# Reading a minibinder interface on HypA

The surface covered by this binder consisted of a strand near the target's C-terminus, the helix lying alongside it, and a short loop beyond the strand. The target was hydrogenase maturation factor HypA from the Terrabacteria group, and the binder was a 74-residue miniprotein.

Target sequence: MPFWRRSPVPSHGSAPPHRKEDAMHEMALCRNVADIVLEEASRANAVRVSGIYLTIGYGRDIVEDLFETMLAWMLRDTIAAEAKLHLTRVPFTVQCDDCGHVFHVDVHDRSTWHCPRCSSTCYELNSGMEFYVNDIEIIGKTDLPDITA

Starting binder: MEKRRYRANLFPPSDGSDRYRLVIQPTRDGKVVRESVYEAAKDSEEFREALKALERLKRSGLPIRLGLLKRPVR

Here is the predicted structure of the unmutated complex.
């Protein structure tokens, strides 16, 4: 997916090459997620993180099982060790340059590489390259005396 | 048996507004049961009361889903 992230989907129908998975890139992304989760939990004075909500565009070519496994491992000795991971995938969509229609493009199905309204093959990225931590679910400190973790 | 949970979303001011909106929503079985909306300028007493309400909720020990973080991953 990185090839077509760097440029608009080609107007003359050349198939975009799929970016090969790079475990080092996924590990760096996992570390960023872990850091963000722990930073936000600290800012909220959480004693436990029970949920992590990620939004990842379909255009981000990530091996979900590998990503989830690495993230769980990085968090195993933290307050987020038992957090449930929630992935929301955002469709890869483009906006037609000729008529303005927003439509879904499946990079694995060439029959979707044109505007369904006007048949144009000229369009620009609208969604699908997102990657962010959207929500965390926390458990806060109670007013219980003499309880320290 | 699903324990009661909460969602809390802090909306920053939109263009042309100086008012924050804090929306606190109890949920049950993943469905929003009701919502409390606190809308106030950031320096107002109303906003301080909204933040106090959120802090009191954190001290209950119930799970709270903090939304709209929008933290980009790099």
């Amino acid at each position: 997916m990185p090839f077509w992230r760097r440029s608009p989907v080609p107007s003359h129908g050349s198939a975009p090459p799929h970016r090969k998975e790079d475990a080092m890139h996924e590990m760096a992304l996992c570390r960023n997620v872990a850091d963000i989760v722990l930073e936000e939990a600290s800012r909220a004075n959480a004693v436990r993180v029970s949920g992590i909500y990620l939004t990842i565009g379909y255009g981000r070519d990530i091996v979900e099982d590998l990503f989830e496994t690495m993230l769980a491992w990085m968090l195993r000795d933290t307050i987020a060790a038992e957090a449930k991971l929630h992935l929301t995938r955002v469709p890869f969509t483009v906006q037609c340059d000729d008529c303005g229609h927003v439509f879904h493009v499946d990079v694995h199905d060439r029959s979707t590489w044109h505007c369904p309204r006007c048949s144009s093959t000229c369009y620009e990225l609208n969604s699908g390259m997102e990657f962010y931590v959207n929500d965390i679910e926390i458990i806060g400190k109670t007013d219980l005396p003499d309880i320290t973790a | 048996m699903e324990k009661r949970r909460y969602r809390a979303n802090l909306f920053p001011p939109s263009d042309g507004s100086d008012r924050y909106r804090l929306v606190i929503q109890p949920t049950r079985d993943g469905k929003v049961v009701r919502e409390s909306v606190y809308e106030a300028a950031k320096d107002s007493e109303e906003f301080r009361e909204a933040l106090k309400a959120l802090e009191r909720l954190k001290r209950s020990g119930l799970p709270i889903r903090l939304g709209l973080l929008k933290r980009p991953v790099r």

Every structure here, and every gain, loss or neutral effect, was a computational estimate, not a measurement.

In the starting model, binder residues 64 to 73 ran along target residues Phe131 to Ile138, joined to them by backbone hydrogen bonds. Several binder side chains also reached the target helix spanning Leu29 to Ala44. Each mutant carried one change to the working design, meaning the best binder so far.

## The binder's tail and helix

Val73Ser, in the binder's tail, was predicted to be a large step back from the working design. The valine had nestled among target Leu29, Val33, Phe131 and Tyr132, with a backbone hydrogen bond to Phe131. With serine, the binder could not be placed reliably on the target. A small polar side chain was probably a poor filling for this hydrophobic patch.

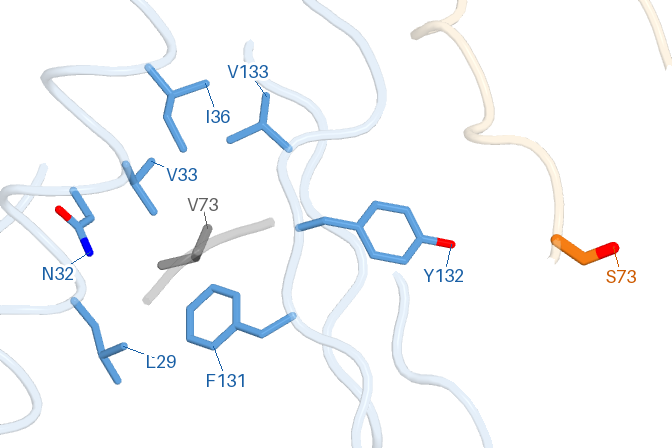
Val73Ser laid onto the earlier design's pose near target Leu29, Val33, Phe131 and Tyr132, with the old side chain gray, the new one orange and target residues blue. The close-ups each come from a single predicted structure, whose polar contacts are dashed; some don't hold up in repeat predictions, and the text doesn't count them.

Following Ser60Leu, the target was expected to be bound far more weakly. The serine sat in the binder's helix without any lasting contact with the target, yet the mutant gave no dependable model of the complex. The contacts did not explain this, though leucine may have been too bulky for the site.

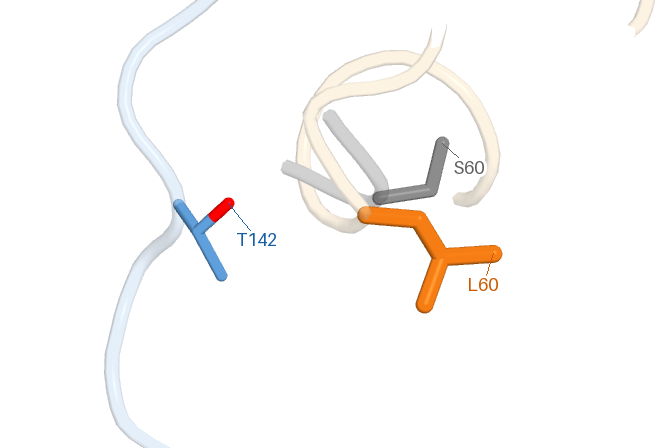
Ser60Leu, shown with target Thr142.

## The strand pairing and its flanks

Set against the working design, Ile64Met was far inferior in predicted binding. Binder Ile64 had formed a backbone hydrogen bond with target Ile138, and the mutant's position on the target became uncertain. Methionine has the same backbone groups but lacks isoleucine's branched β-carbon, which favors an extended strand. Weaker support for the pairing was one possible cause.

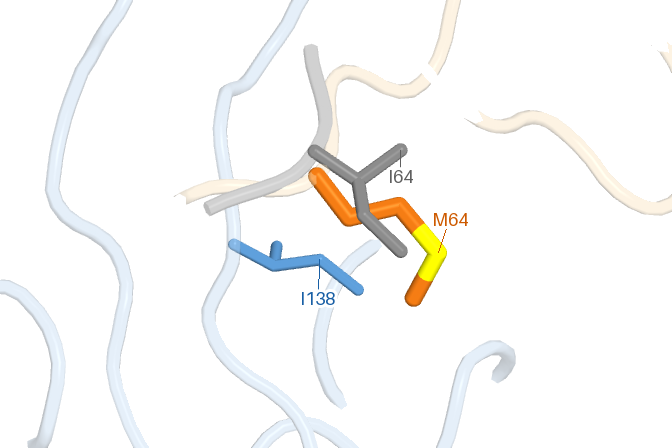
Ile64Met, shown with target Ile138.

Leu68Pro registered as a predicted improvement and became part of the working design. The leucine, in a loop between two binder strands, had made a backbone hydrogen bond with target Asn134. Proline only grazed Asn134 and Asp135, and binder Lys58 also lost its hydrogen bond to the backbone of target Ala44. Since contacts were lost, the gain may have come from proline stiffening the loop in a suitable shape.

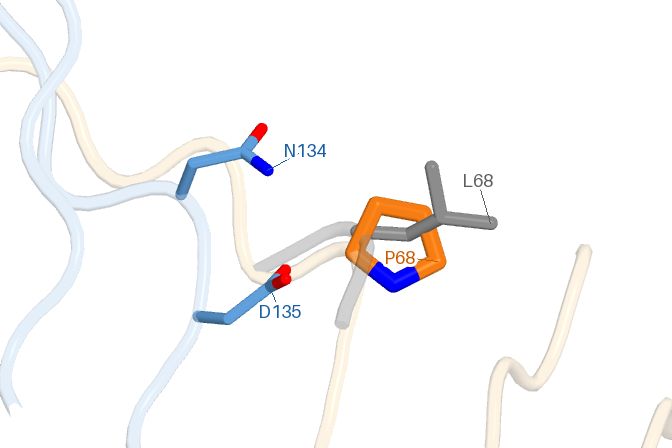
Leu68Pro, shown with target Asn134 and Asp135.

After Lys58Ala, modelled binding was far poorer. This lysine, in the binder's helix, had by then only brushed target Ala44, Gly140 and Lys141, but the alanine mutant found no convincing placement. Such light contacts hardly accounted for the loss. The long side chain may have helped seat the helix against the target.

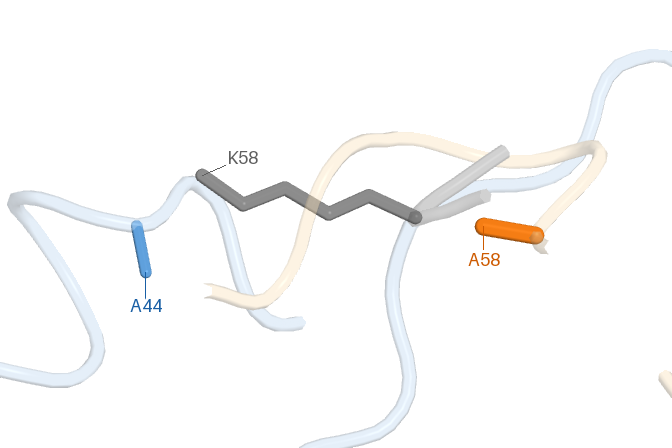
Lys58Ala laid onto the earlier design's pose, shown with target Ala44.

The Leu66Lys mutant fell far below the working design in computed binding. Binder Leu66 had paired its backbone with target Ile136 and rested its side chain against Ile138. Lysine left the complex without a trustworthy model, plausibly because it brought a charge into a nonpolar part of the interface, where shedding water is costly.

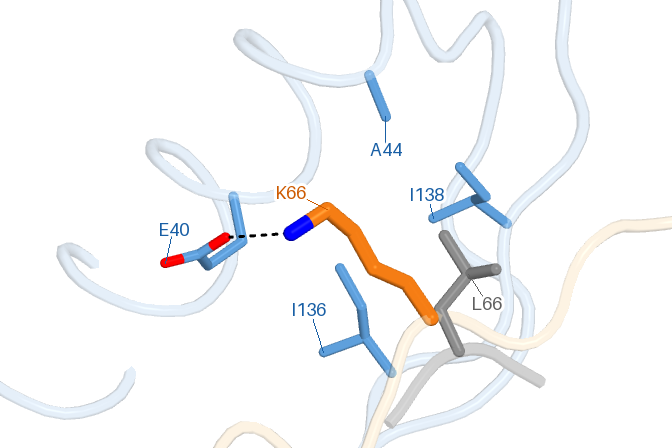
Leu66Lys, shown with target Glu40, Ala44, Ile136 and Ile138.

## The binder's body and the edges of the interface

Pro26Glu was a predicted advance and was carried forward alongside Pro68. Neither residue at this position, in the binder's second strand, kept contact with the target, but new interactions appeared elsewhere. Binder Arg7 formed a salt bridge with target Asp135, Lys58 made a backbone hydrogen bond with Gly140, and Ile64 settled against Ile138. Proline lacks the amide hydrogen used in sheet pairing, so replacing it may have made the binder's own sheet more regular.

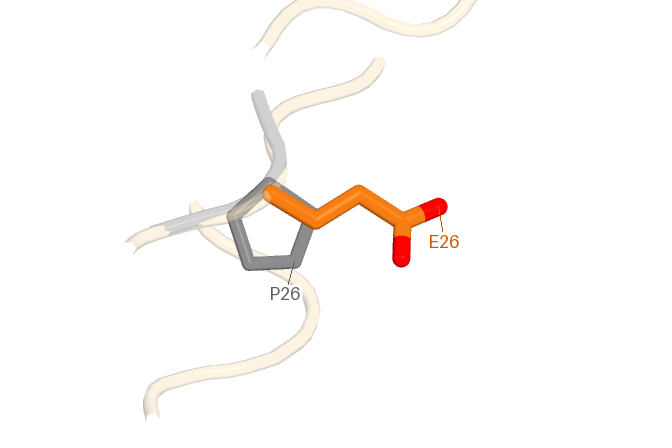
Pro26Glu, with no target residue near enough to be drawn.

With Arg71Asn, the target was predicted to be held less well. The binder's arginine had lain against target Ile36 and Glu40 and formed salt bridges with Glu39 and Glu40, despite the nearby positive charge of target Arg43. Asparagine retained the Ile36 contact and the backbone bond to Val133, and it hydrogen-bonded to Glu40, but both salt bridges were gone. This acidic stretch of helix appeared to prefer a long, positive side chain.

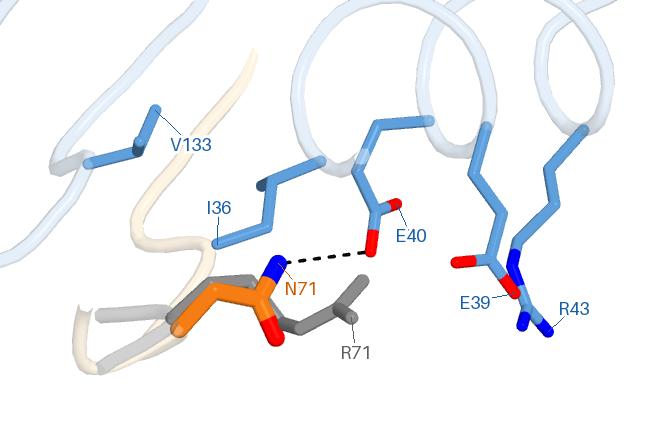
Arg71Asn, shown with target Ile36, Glu39, Glu40, Arg43 and Val133.

Ile64Val was essentially indistinguishable from the working design in predicted binding, and it was not kept. Valine preserved the backbone bond with target Ile138 but gave up the side-chain contact. Together with the methionine result, obtained on an earlier design, this suggested that β-branching mattered more here than touching Ile138.

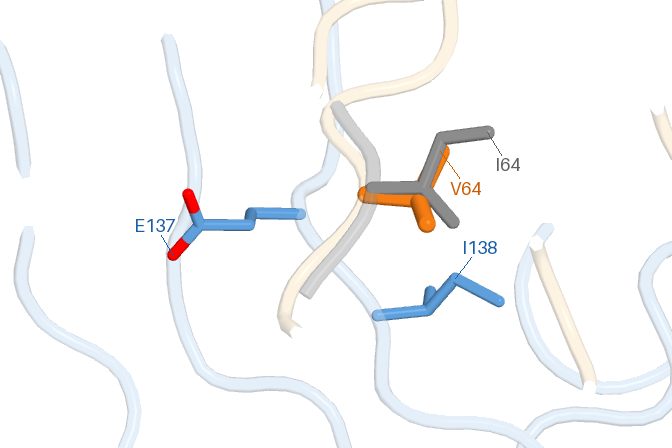
Ile64Val, shown with target Glu137 and Ile138.

Glu45Pro brought no real shift in computed binding, so the glutamate stayed. Neither residue at this site in the binder's helix engaged the target. The bond from binder Lys58 to target Gly140 and the contact of Ile64 with Ile138 both disappeared, which suggested that these two interactions contributed little.

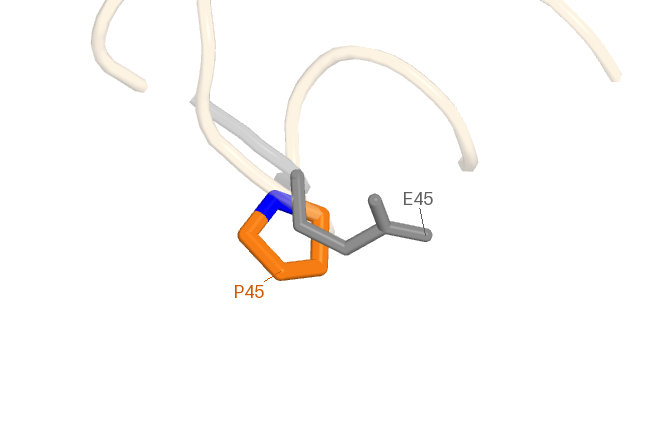
Glu45Pro, with no target residue near enough to be drawn.

Following Arg59Asp, the target was expected to be bound about as well as before, and the change was set aside. The arginine, in the binder's helix, had formed a salt bridge with target Asp143, whereas aspartate merely skimmed Lys141. Binder Lys58 traded its Gly140 bond for one to the Ala44 backbone, and Ile64 lost its side-chain contact with Ile138. Tolerance of a reversed charge implied that this peripheral salt bridge was dispensable.

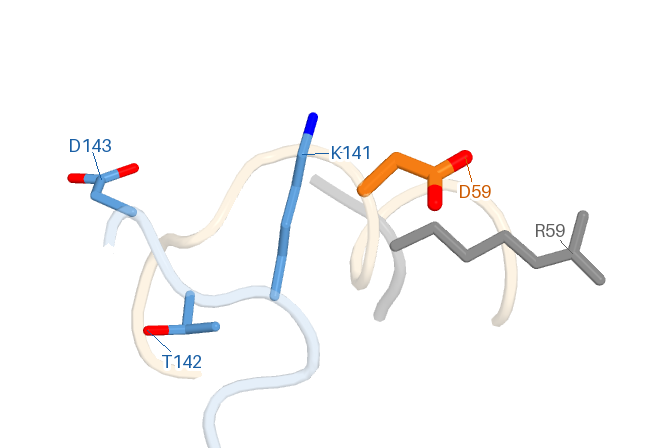
Arg59Asp, shown with target Lys141, Thr142 and Asp143.

## Beside the target helix

The Arg74Leu mutant roughly matched the working design in modelled binding and was not adopted. The binder's terminal arginine had made a hydrogen bond through its backbone to target Asn32, while leucine lay only loosely against Leu29 and Asn32. Chain ends are often mobile, which may be why neither side chain had an advantage.

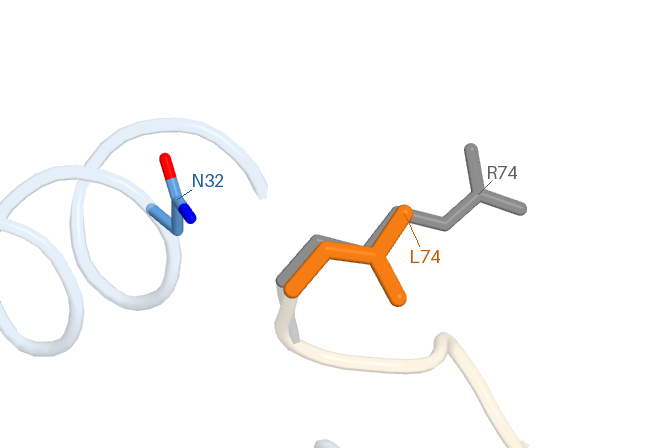
Arg74Leu, shown with target Asn32.

Leu69Ala came out as a large predicted setback. From its loop, binder Leu69 had touched target Glu40 on the helix and Asn134, Asp135 and Ile136 on the strand. Of these side-chain contacts, alanine kept only Glu40. Its backbone bond to Asn134 survived, and binder Lys70 added another to the same residue. The likely lesson was that backbone pairing could not replace a hydrophobic side chain filling the space between helix and strand.

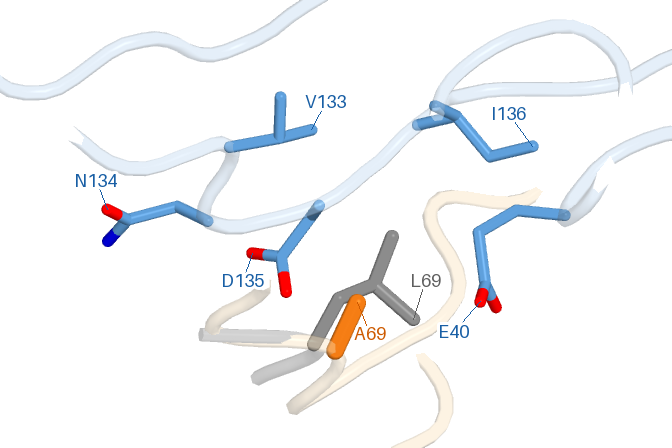
Leu69Ala, shown with target Glu40, Val133, Asn134, Asp135 and Ile136.

## Around the two ends of the target strand

Once Lys58Gly was introduced, predicted binding was weaker. The binder's lysine had been bonded through its backbone to target Gly140. Glycine made only faint contact with Gly140, Lys141 and Thr142, and binder Ile64 slipped off the Ile138 side chain. Because neutral mutants had lost the same two interactions, these were an unlikely explanation. Glycine and alanine both pointed instead to some role for the longer side chain.

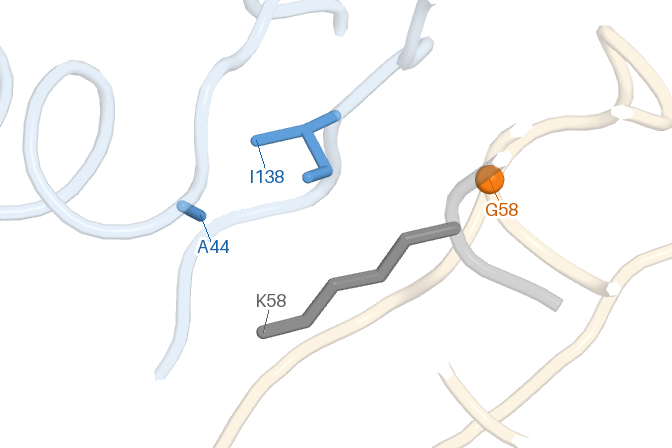
Lys58Gly, shown with target Ala44 and Ile138.

Compared with the working design, Arg5Met was about equal in computed binding, and the arginine was retained. In the binder's first strand, a salt bridge with target Glu137 gave way to simple contact with that residue. Binder Lys58 switched from Gly140 to Ala44, while Ile64 and Arg65 lost their side-chain contacts with Ile138 and Glu137, respectively. The charge at position 5 seemed optional.

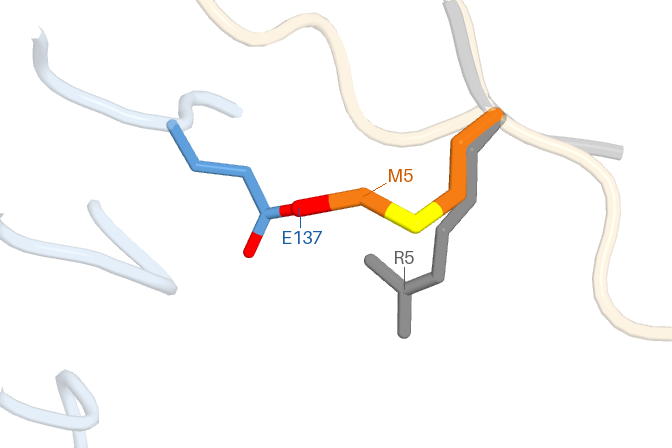
Arg5Met, shown with target Glu137.

Arg59His was likewise predicted to make little difference and was not taken up. In place of the salt bridge, the binder's histidine leaned against target Lys141 and Asp143 and made a backbone hydrogen bond with Asp143. Far away, binder Arg74 came near the like-charged target Arg60. With three quite different residues performing similarly, position 59 looked permissive.

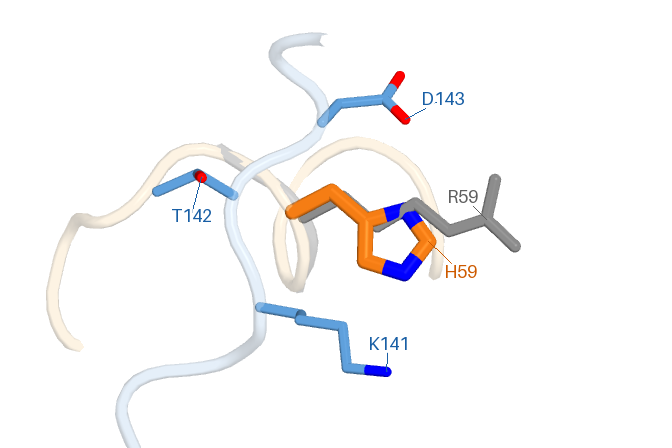
Arg59His, shown with target Lys141, Thr142 and Asp143.

Following Val73Leu, the target was expected to be bound less tightly. The binder's leucine still touched target Val33 and Phe131, but it exchanged Leu29 and Tyr132 for Asn32 and Ile36 and lost the backbone bond to Phe131. Serine had seemed too small and polar, and leucine seemed large enough to displace the tail. The patch apparently selected for shape as well as hydrophobicity.

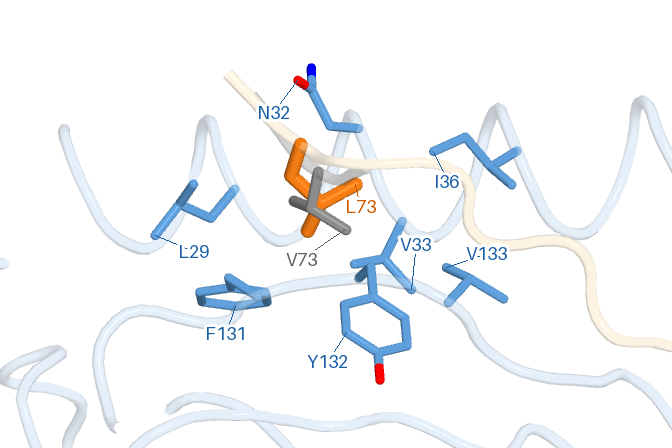
Val73Leu, shown with target Leu29, Asn32, Val33, Ile36, Phe131 and Tyr132.

## What HypA wanted from a binder

The best design overall combined Leu68Pro and Pro26Glu. It was predicted to bind far better than the starting binder, and its interface was modelled with confidence.

Final binder: MEKRRYRANLFPPSDGSDRYRLVIQETRDGKVVRESVYEAAKDSEEFREALKALERLKRSGLPIRLGPLKRPVR

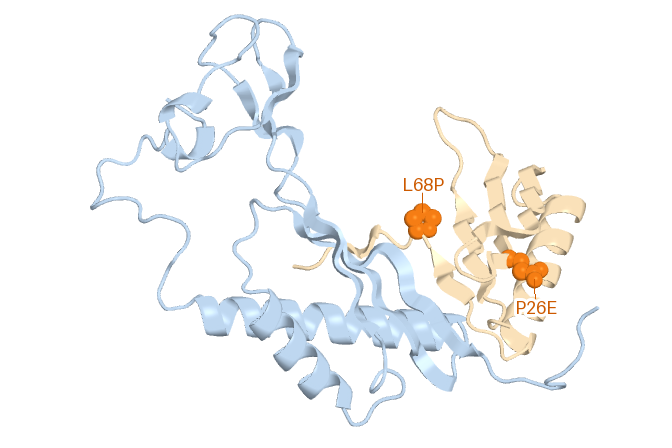
The final complex, with the target pale blue, the binder pale orange and the side chains that differ from the start as orange spheres.

The predictions favored backbone pairing along target Phe131 to Ile138, supported by well-fitted side chains. On the binder, these were a β-branched residue at 64, leucine at 66 against target Ile138, leucine at 69 between the target's helix and strand, and a compact valine at 73 in the patch around Val33 and Phe131. They also favored arginine at 71, facing target Glu39 and Glu40, along with lysine at 58 and serine rather than leucine at 60.

Both predicted gains, proline at 68 and glutamate at 26, came from residues with little or no target contact, probably by shaping the binder itself. Binder positions 5, 45, 59 and 74 tolerated the substitutions tried. The models argued against polar or charged residues at the hydrophobic contacts, shortened side chains at 58, 69 or 71, methionine at 64, and added bulk at 60 or 73.